Researcher: What surface does this nanobody cover on its target, a HicA family toxin from Olivibacter sp. SDN3?

Modeller: It covers a few strands, their adjoining loops and one side of a helix. All the structures and outcomes here are computed, and none is measured.

Researcher: The target is: MLPFTQNTLDKLEALFKRMGYKVRYEKGNFRTGSCMLQSSKVIVVNRFSNIEVKINSLLDLLKTIDPDTSKLDEKQKQFYYTIKQTL

The starting nanobody, numbered sequentially rather than by an antibody scheme, is: QVQLQESGGGLVQAGGSLRLSCAASGRTSSLYAVGWFRQAPGKEREFVATVLWSSGLTVYADFVKGRFTLSRDNAKNMVYLQMNSLKPEDTAVYYCGANKKPGYVDAPSNYDYWGQGTQVTVSS

A model of the two together, with the target as the first chain:
């Protein structure tokens, strides 16, 4: 499906940022996981997770939102709808 | 089915501390998040803090960061909210909520299970 590479992570981060979210990586003794804050439009990700866990966490969050896609460029819209169709 | 029971509320002087407890029972293995919310009279339920059930990631509302600490006892299915440096504006009924789906943790509408609440009153 999507490759678990830094390029994929960068594209997901850019997608969320274009939709108005801040992606914040937090340090600590967290094992895995991510969550969203609606009031501030922030996504919090455990920075010590490996690349695959980070990507899957963001894909899981993307499944739960119905964001404003009007500001995405053509490539980002294609990326978004490809993800939503396969999810 | 998940059941939540809060305890530990009470009356405390400004500057004081309280520790709230939330006991979770039932089918808790599938929980995504357990969080604390509060509601003062005439106001909407307000996000305080949440812990992700499996990962231990904790998130706090901006107004309570630094004063409150959320922790979880995995063995007992307990979530604790240590509240320090309490102010009269912290007076509210505090609710424990639980949710099974990944997503927003600060929206009360995303929480499916709620306890009955515990009153916290901070006198000046």
């Amino acid at each position: 499906m999507l490759p678990f590479t830094q390029n994929t992570l960068d594209k997901l981060e850019a997608l969320f940022k274009r939709m108005g979210y801040k992606v914040r990586y937090e340090k600590g003794n967290f094992r895995t996981g991510s969550c969203m804050l609606q009031s501030s439009k922030v996504i919090v990700v455990n920075r010590f997770s490996n690349i695959e866990v980070k990507i899957n966490s963001l894909l899981d969050l993307l499944k739960t939102i119905d964001p404003d896609t009007s500001k995405l460029d053509e490539k980002q819209k294609q990326f978004y709808y490809t993800i939503k169709q396969t999810l | 089915q998940v059941q939540l029971q809060e305890s530990g509320g009470g009356l405390v002087q400004a500057g004081g501390s309280l520790r709230l407890s939330c006991a979770a029972s039932g089918r808790t293995s599938s929980l995504y998040a357990v969080g604390w919310f509060r509601q003062a009279p005439g106001k909407e339920r307000e996000f305080v803090a949440t812990v992700l059930w499996s990962s231990g990631l904790t998130v706090y509302a901006d107004f309570v960061k630094g004063r409150f600490t959320l922790s979880r006892d995995n063995a007992k299915n307990m979530v604790y909210l240590q509240m320090n440096s309490l102010k009269p504006e912290d007076t509210a009924v505090y609710y424990c909520g639980a949710n099974k789906k990944p997503g927003y943790v600060d929206a009360p509408s995303n929480y499916d299970y709620w306890g009955q609440g515990t009153q916290v009153t901070v006198s000046s």

One variant combines L52→Y in CDR2 with P102→Q and G103→L in CDR3.

Modeller: L52 lies against target G33, S34 and C35, P102 meets T64, and G103 forms a backbone hydrogen bond with M36. Predicted affinity is lower than for the start, with no reliable pose. Larger side chains may crowd the interface, but no single substitution can be blamed.

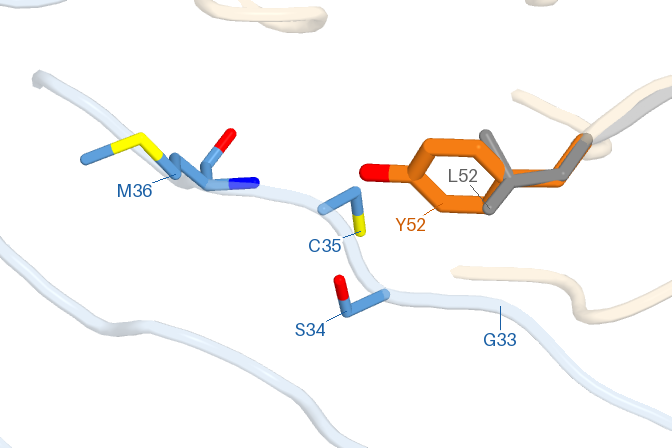
L52→Y overlaid on the earlier pose near target G33 to M36, with the old side chain gray, the new orange and the target blue. The close-ups each come from a single predicted structure, whose polar contacts are dashed; the discussion ignores those that don't recur across predictions.

Researcher: What about P102→V with D106→I?

Modeller: P102 touches the target helix, while D106 in CDR3 rests on target L37 and Q38 and hydrogen-bonds to Q38 and S39. This variant is expected to be a weaker binder, and its placement is uncertain. Isoleucine cannot supply aspartate's side-chain hydrogen bonds, which may matter.

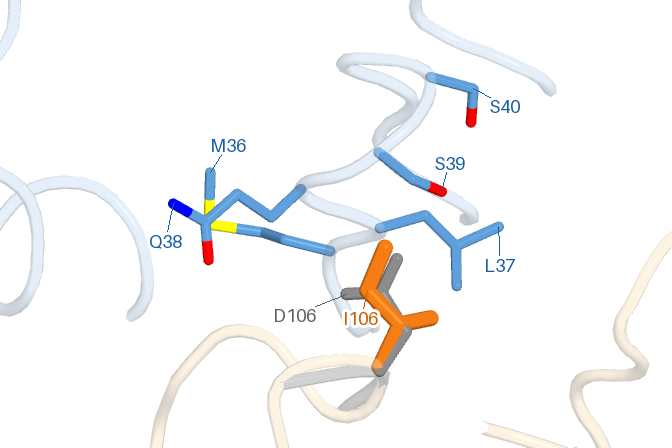
D106→I overlaid on the earlier pose near target M36 to S40.

Researcher: And S55→A in CDR2?

Modeller: S55 sits against target T32 and hydrogen-bonds to its backbone. Predicted affinity is essentially unchanged, so the start remains the running best. Alanine only grazes target R31, T32 and G33, suggesting the hydroxyl adds little.

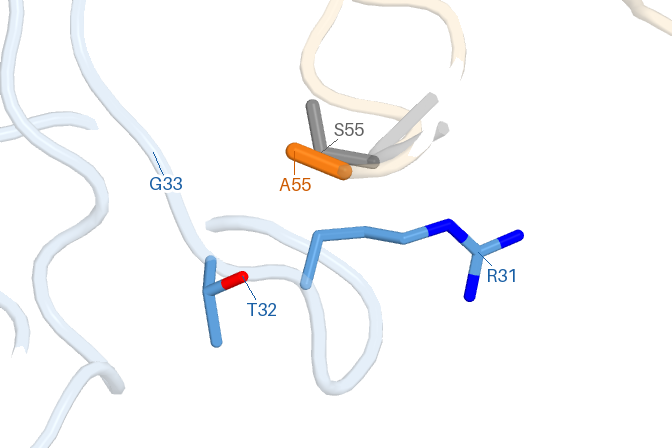
S55→A beside target R31, T32 and G33.

Researcher: How does P102→V fare alone?

Modeller: The proline contacts target T64. Its replacement is computed to be favorable and gives a new running best. Valine meets target D60 and L61, perhaps fitting the helix better. This also points to D106→I as the liability in the earlier pair.

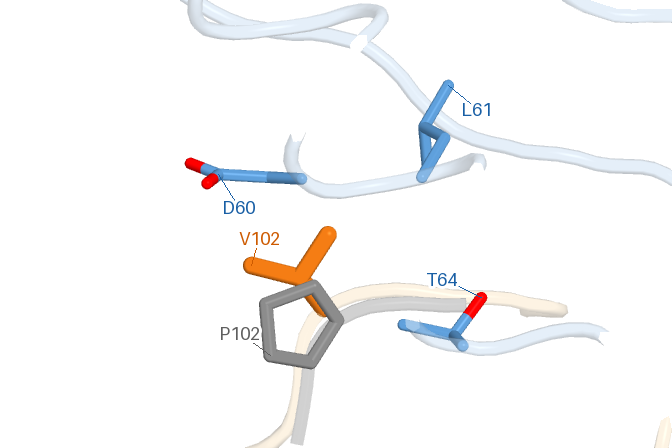
P102→V beside target D60, L61 and T64.

Researcher: Next door, G103→R?

Modeller: G103 pairs its backbone with target M36. Predicted affinity is far lower than for the running best, and no dependable pose emerges. The pairing may need glycine's small size or backbone freedom.

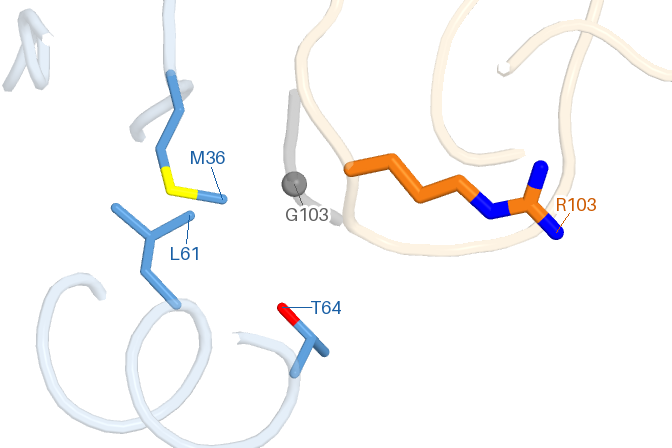
G103→R near target M36, L61 and T64.

Researcher: Take L52→I with G103→L.

Modeller: L52 covers target G33 to C35, and G103 bonds to M36. The pair is computed to be strongly unfavorable, leaving the binder without a convincing position. That fits a need for glycine at 103, though isoleucine's branching could contribute.

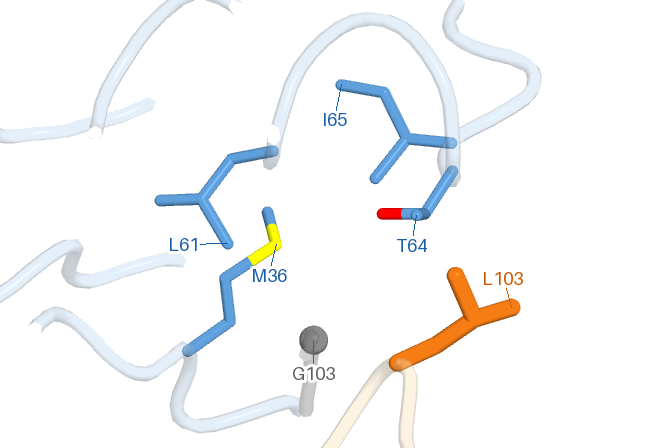
G103→L near target M36, L61, T64 and I65.

Researcher: What happens with G56→D and L57→M in CDR2?

Modeller: G56 brushes target N29 and F30, and L57 rests on E26 and V44. The variant is expected to be a much stronger binder and becomes the running best. M57 keeps those contacts and adds target V45 and N46, while D56 only skims N29. The backbones of binder S54 and S55 gain hydrogen bonds to N29, though binder V59 leaves target C35. Methionine's flexible reach and a resettled loop may both help, but the substitutions cannot be separated.

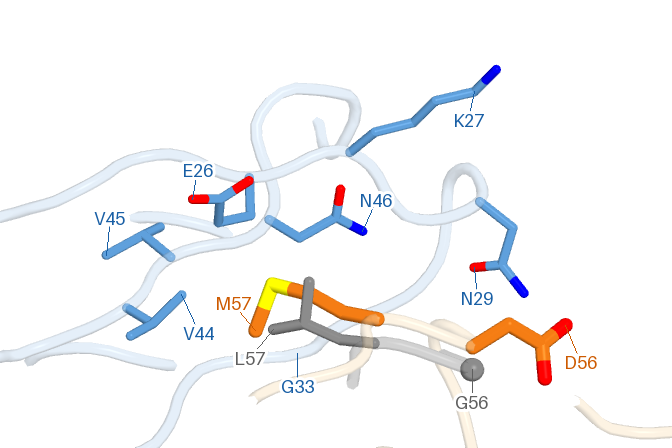
L57→M and G56→D near target E26, N29 and V44 to N46.

Researcher: Consider Y32→W in CDR1, together with S54→F and V105→I.

Modeller: Y32 hydrogen-bonds to the backbone of target S34, and S54 uses its own backbone to bond to N29. V105, in CDR3, touches target C35 and pairs with M36. Predicted affinity is much lower, with no trustworthy pose. All three residues grow, so crowding is plausible.

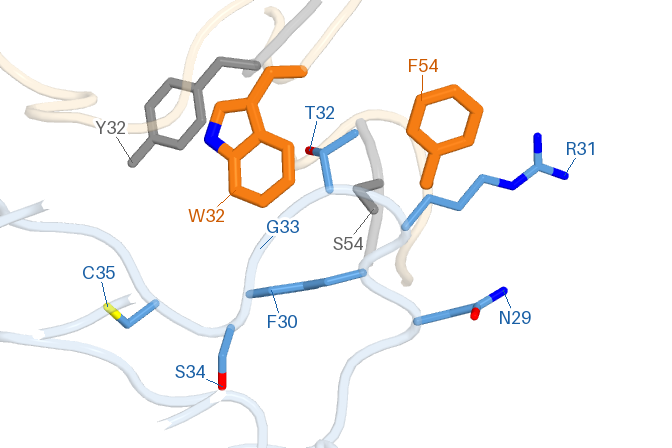
Y32→W and S54→F near target N29 to C35.

Researcher: How about S54→K, S55→A and N99→T?

Modeller: Both serines bond to target N29 through their backbones, while N99 in CDR3 has no lasting target contact. Together these are computed to be favorable, and all three join the running best. The N29 bonds persist, K54 lies against target T32, and A55 adds a backbone bond to T32 and contact with N46. T99 still has no stable partner. Closer CDR2 packing may explain the gain, although S55→A alone is neutral in the starting design.

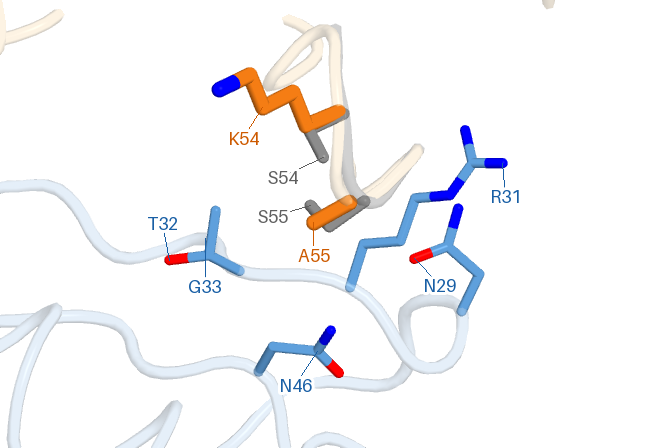
S55→A and S54→K near target N29, T32 and N46.

Researcher: And Y32→W by itself?

Modeller: Y32 holds the backbone of target S34. This variant is expected to be a far weaker binder. Tryptophan touches target C35 but loses that hydrogen bond, and binder K54 and A55 lose their packing on T32 and N46. Tyrosine's hydroxyl and shape probably help seat the neighboring loop.

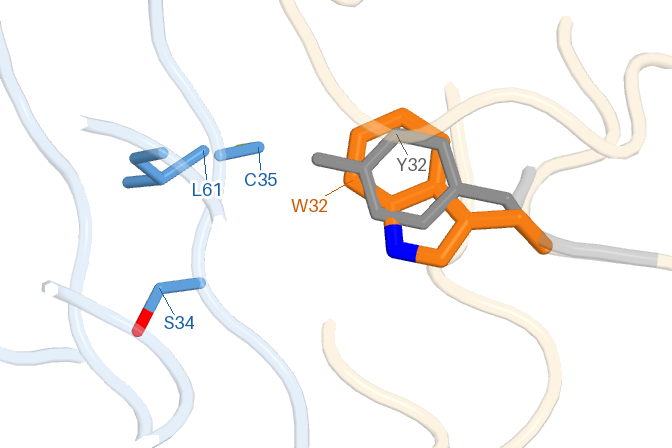
Y32→W beside target S34, C35 and L61.

Researcher: What of V59→M with V102→N?

Modeller: V59 in CDR2 contacts target L37 and V44, and V102 now sits against D60 and T64. Predicted affinity is sharply lower, and the pose is unresolved. Methionine may be too long, or asparagine too polar.

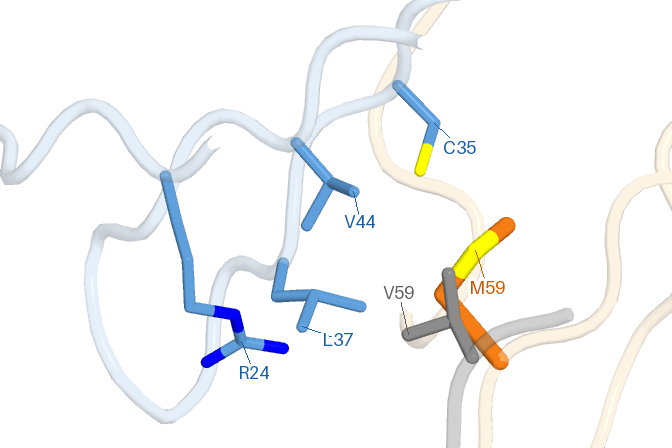
V59→M near target R24, C35, L37 and V44.

Researcher: Suppose Y32→H, V102→I and Y104→D come together.

Modeller: Y32 bonds to target S34, and V102 meets the helix. Y104 in CDR3 hydrogen-bonds to target Y21 and nestles against M36, L37, Q38 and I65. The set is computed to be highly unfavorable, with no credible pose. Aspartate would put a charge among largely nonpolar neighbors, one of several possible causes.

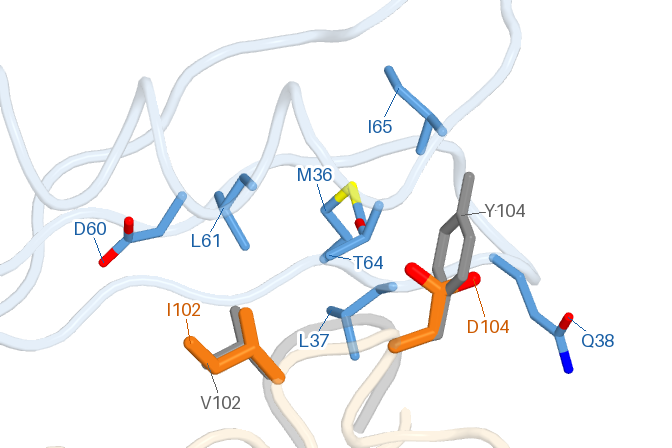
Y104→D and V102→I overlaid on the earlier pose near target M36 to Q38, D60, T64 and I65.

Researcher: And Y32→N with Y104→F?

Modeller: These tyrosines hydrogen-bond to target S34 and Y21, respectively. A much weaker binder is expected, and its position is unclear. Phenylalanine lacks the hydroxyl and asparagine has less reach, so either bond could be the costly loss.

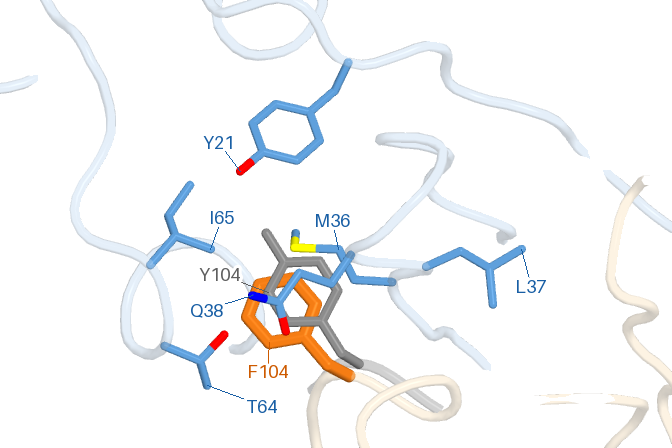
Y104→F near target Y21, M36, Q38 and I65.

Researcher: Within CDR3, what about G103→N, Y104→R and A107→S?

Modeller: G103 pairs with target M36, Y104 sits between Y21 and I65, and A107 hardly reaches Q38. Predicted affinity is far lower, without a reliable pose. Losing the glycine might suffice, given G103→R, though the aromatic ring goes too.

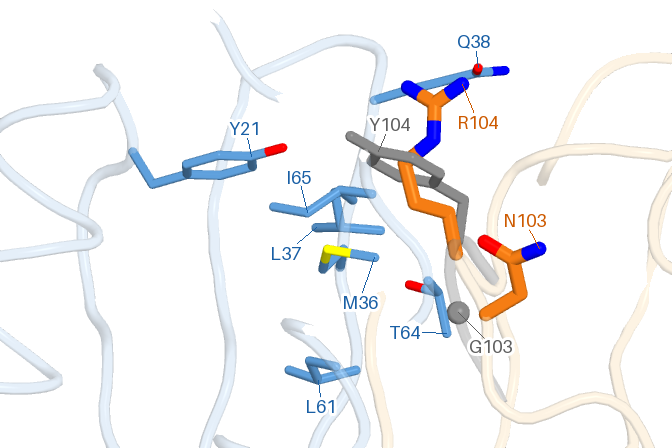
Y104→R and G103→N overlaid on the earlier pose near target Y21, M36, L61 and I65.

Researcher: How do Y32→G, K54→S and A55→F fare?

Modeller: Y32 bonds to target S34, K54 and A55 both engage N29 and T32, and A55 touches N46. The combination is computed to be strongly unfavorable. The pose shifts: F55 spreads over target E26 to G28 and V44 to N46, and S54 bonds to N29 and T32. But G32 holds no steady contact, binder L52 slips off G33 and S34, and framework F47 leaves L37. The new packing apparently cannot make up for those losses.

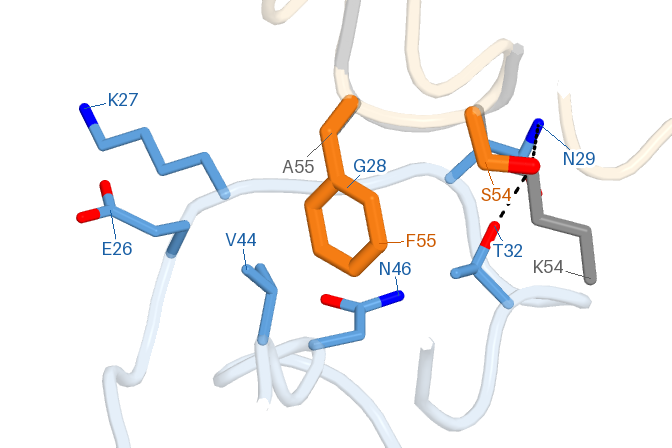
A55→F and K54→S near target E26 to N29, T32, V44 and N46, with the old binder overlaid on the new pose.

Researcher: And Y104→I, D106→Y and A107→V?

Modeller: Y104 bonds to target Y21, D106 to Q38 and S39, and A107 grazes Q38. This is expected to be a far weaker binder, with no well-defined pose. Replacing two hydrogen-bonding side chains at once is a likely reason.

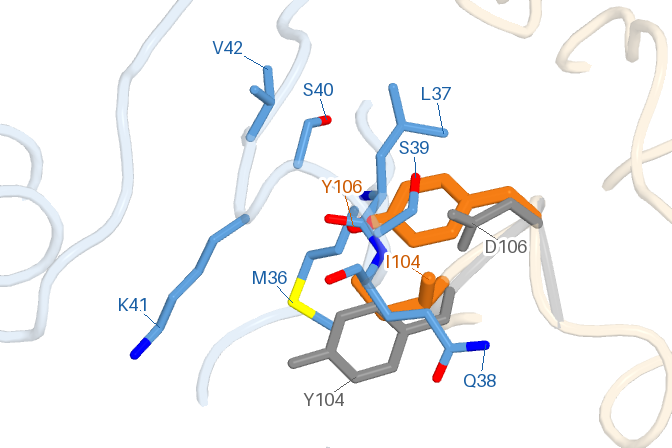
Y104→I and D106→Y overlaid on the earlier pose near target M36 to V42.

Researcher: Which design is best overall?

Modeller: The one carrying S54→K, S55→A, G56→D, L57→M, N99→T and P102→V. Its predicted affinity is much higher than the start's, and its interface is modelled with confidence.

Its sequence is: QVQLQESGGGLVQAGGSLRLSCAASGRTSSLYAVGWFRQAPGKEREFVATVLWKADMTVYADFVKGRFTLSRDNAKNMVYLQMNSLKPEDTAVYYCGATKKVGYVDAPSNYDYWGQGTQVTVSS

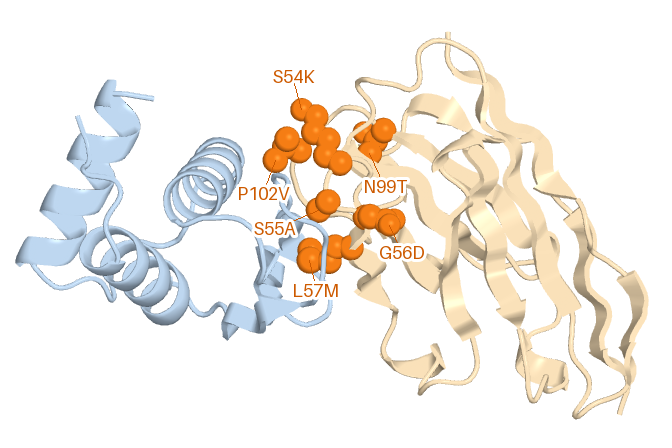
The final complex, with the target pale blue, the binder pale orange and the changed side chains as orange spheres.

Researcher: So what does this target want from a binder?

Modeller: The predictions favor a CDR3 that pairs with the backbone of target M36 through G103 and V105. Alongside, they favor valine at 102 against the helix, tyrosine at 104 reaching target Y21, and aspartate at 106 bonding to Q38 and S39. CDR1 needs its tyrosine at 32 for target S34.

In CDR2, they favor nonpolar L52, M57 and V59 over the target strands, and K54 and A55 with their backbones bonded to target N29. Much of this rests on grouped substitutions, including the case for Y104. The clearest things to avoid are replacing G103, exchanging Y32 for tryptophan, and trading D106 for a hydrophobic residue.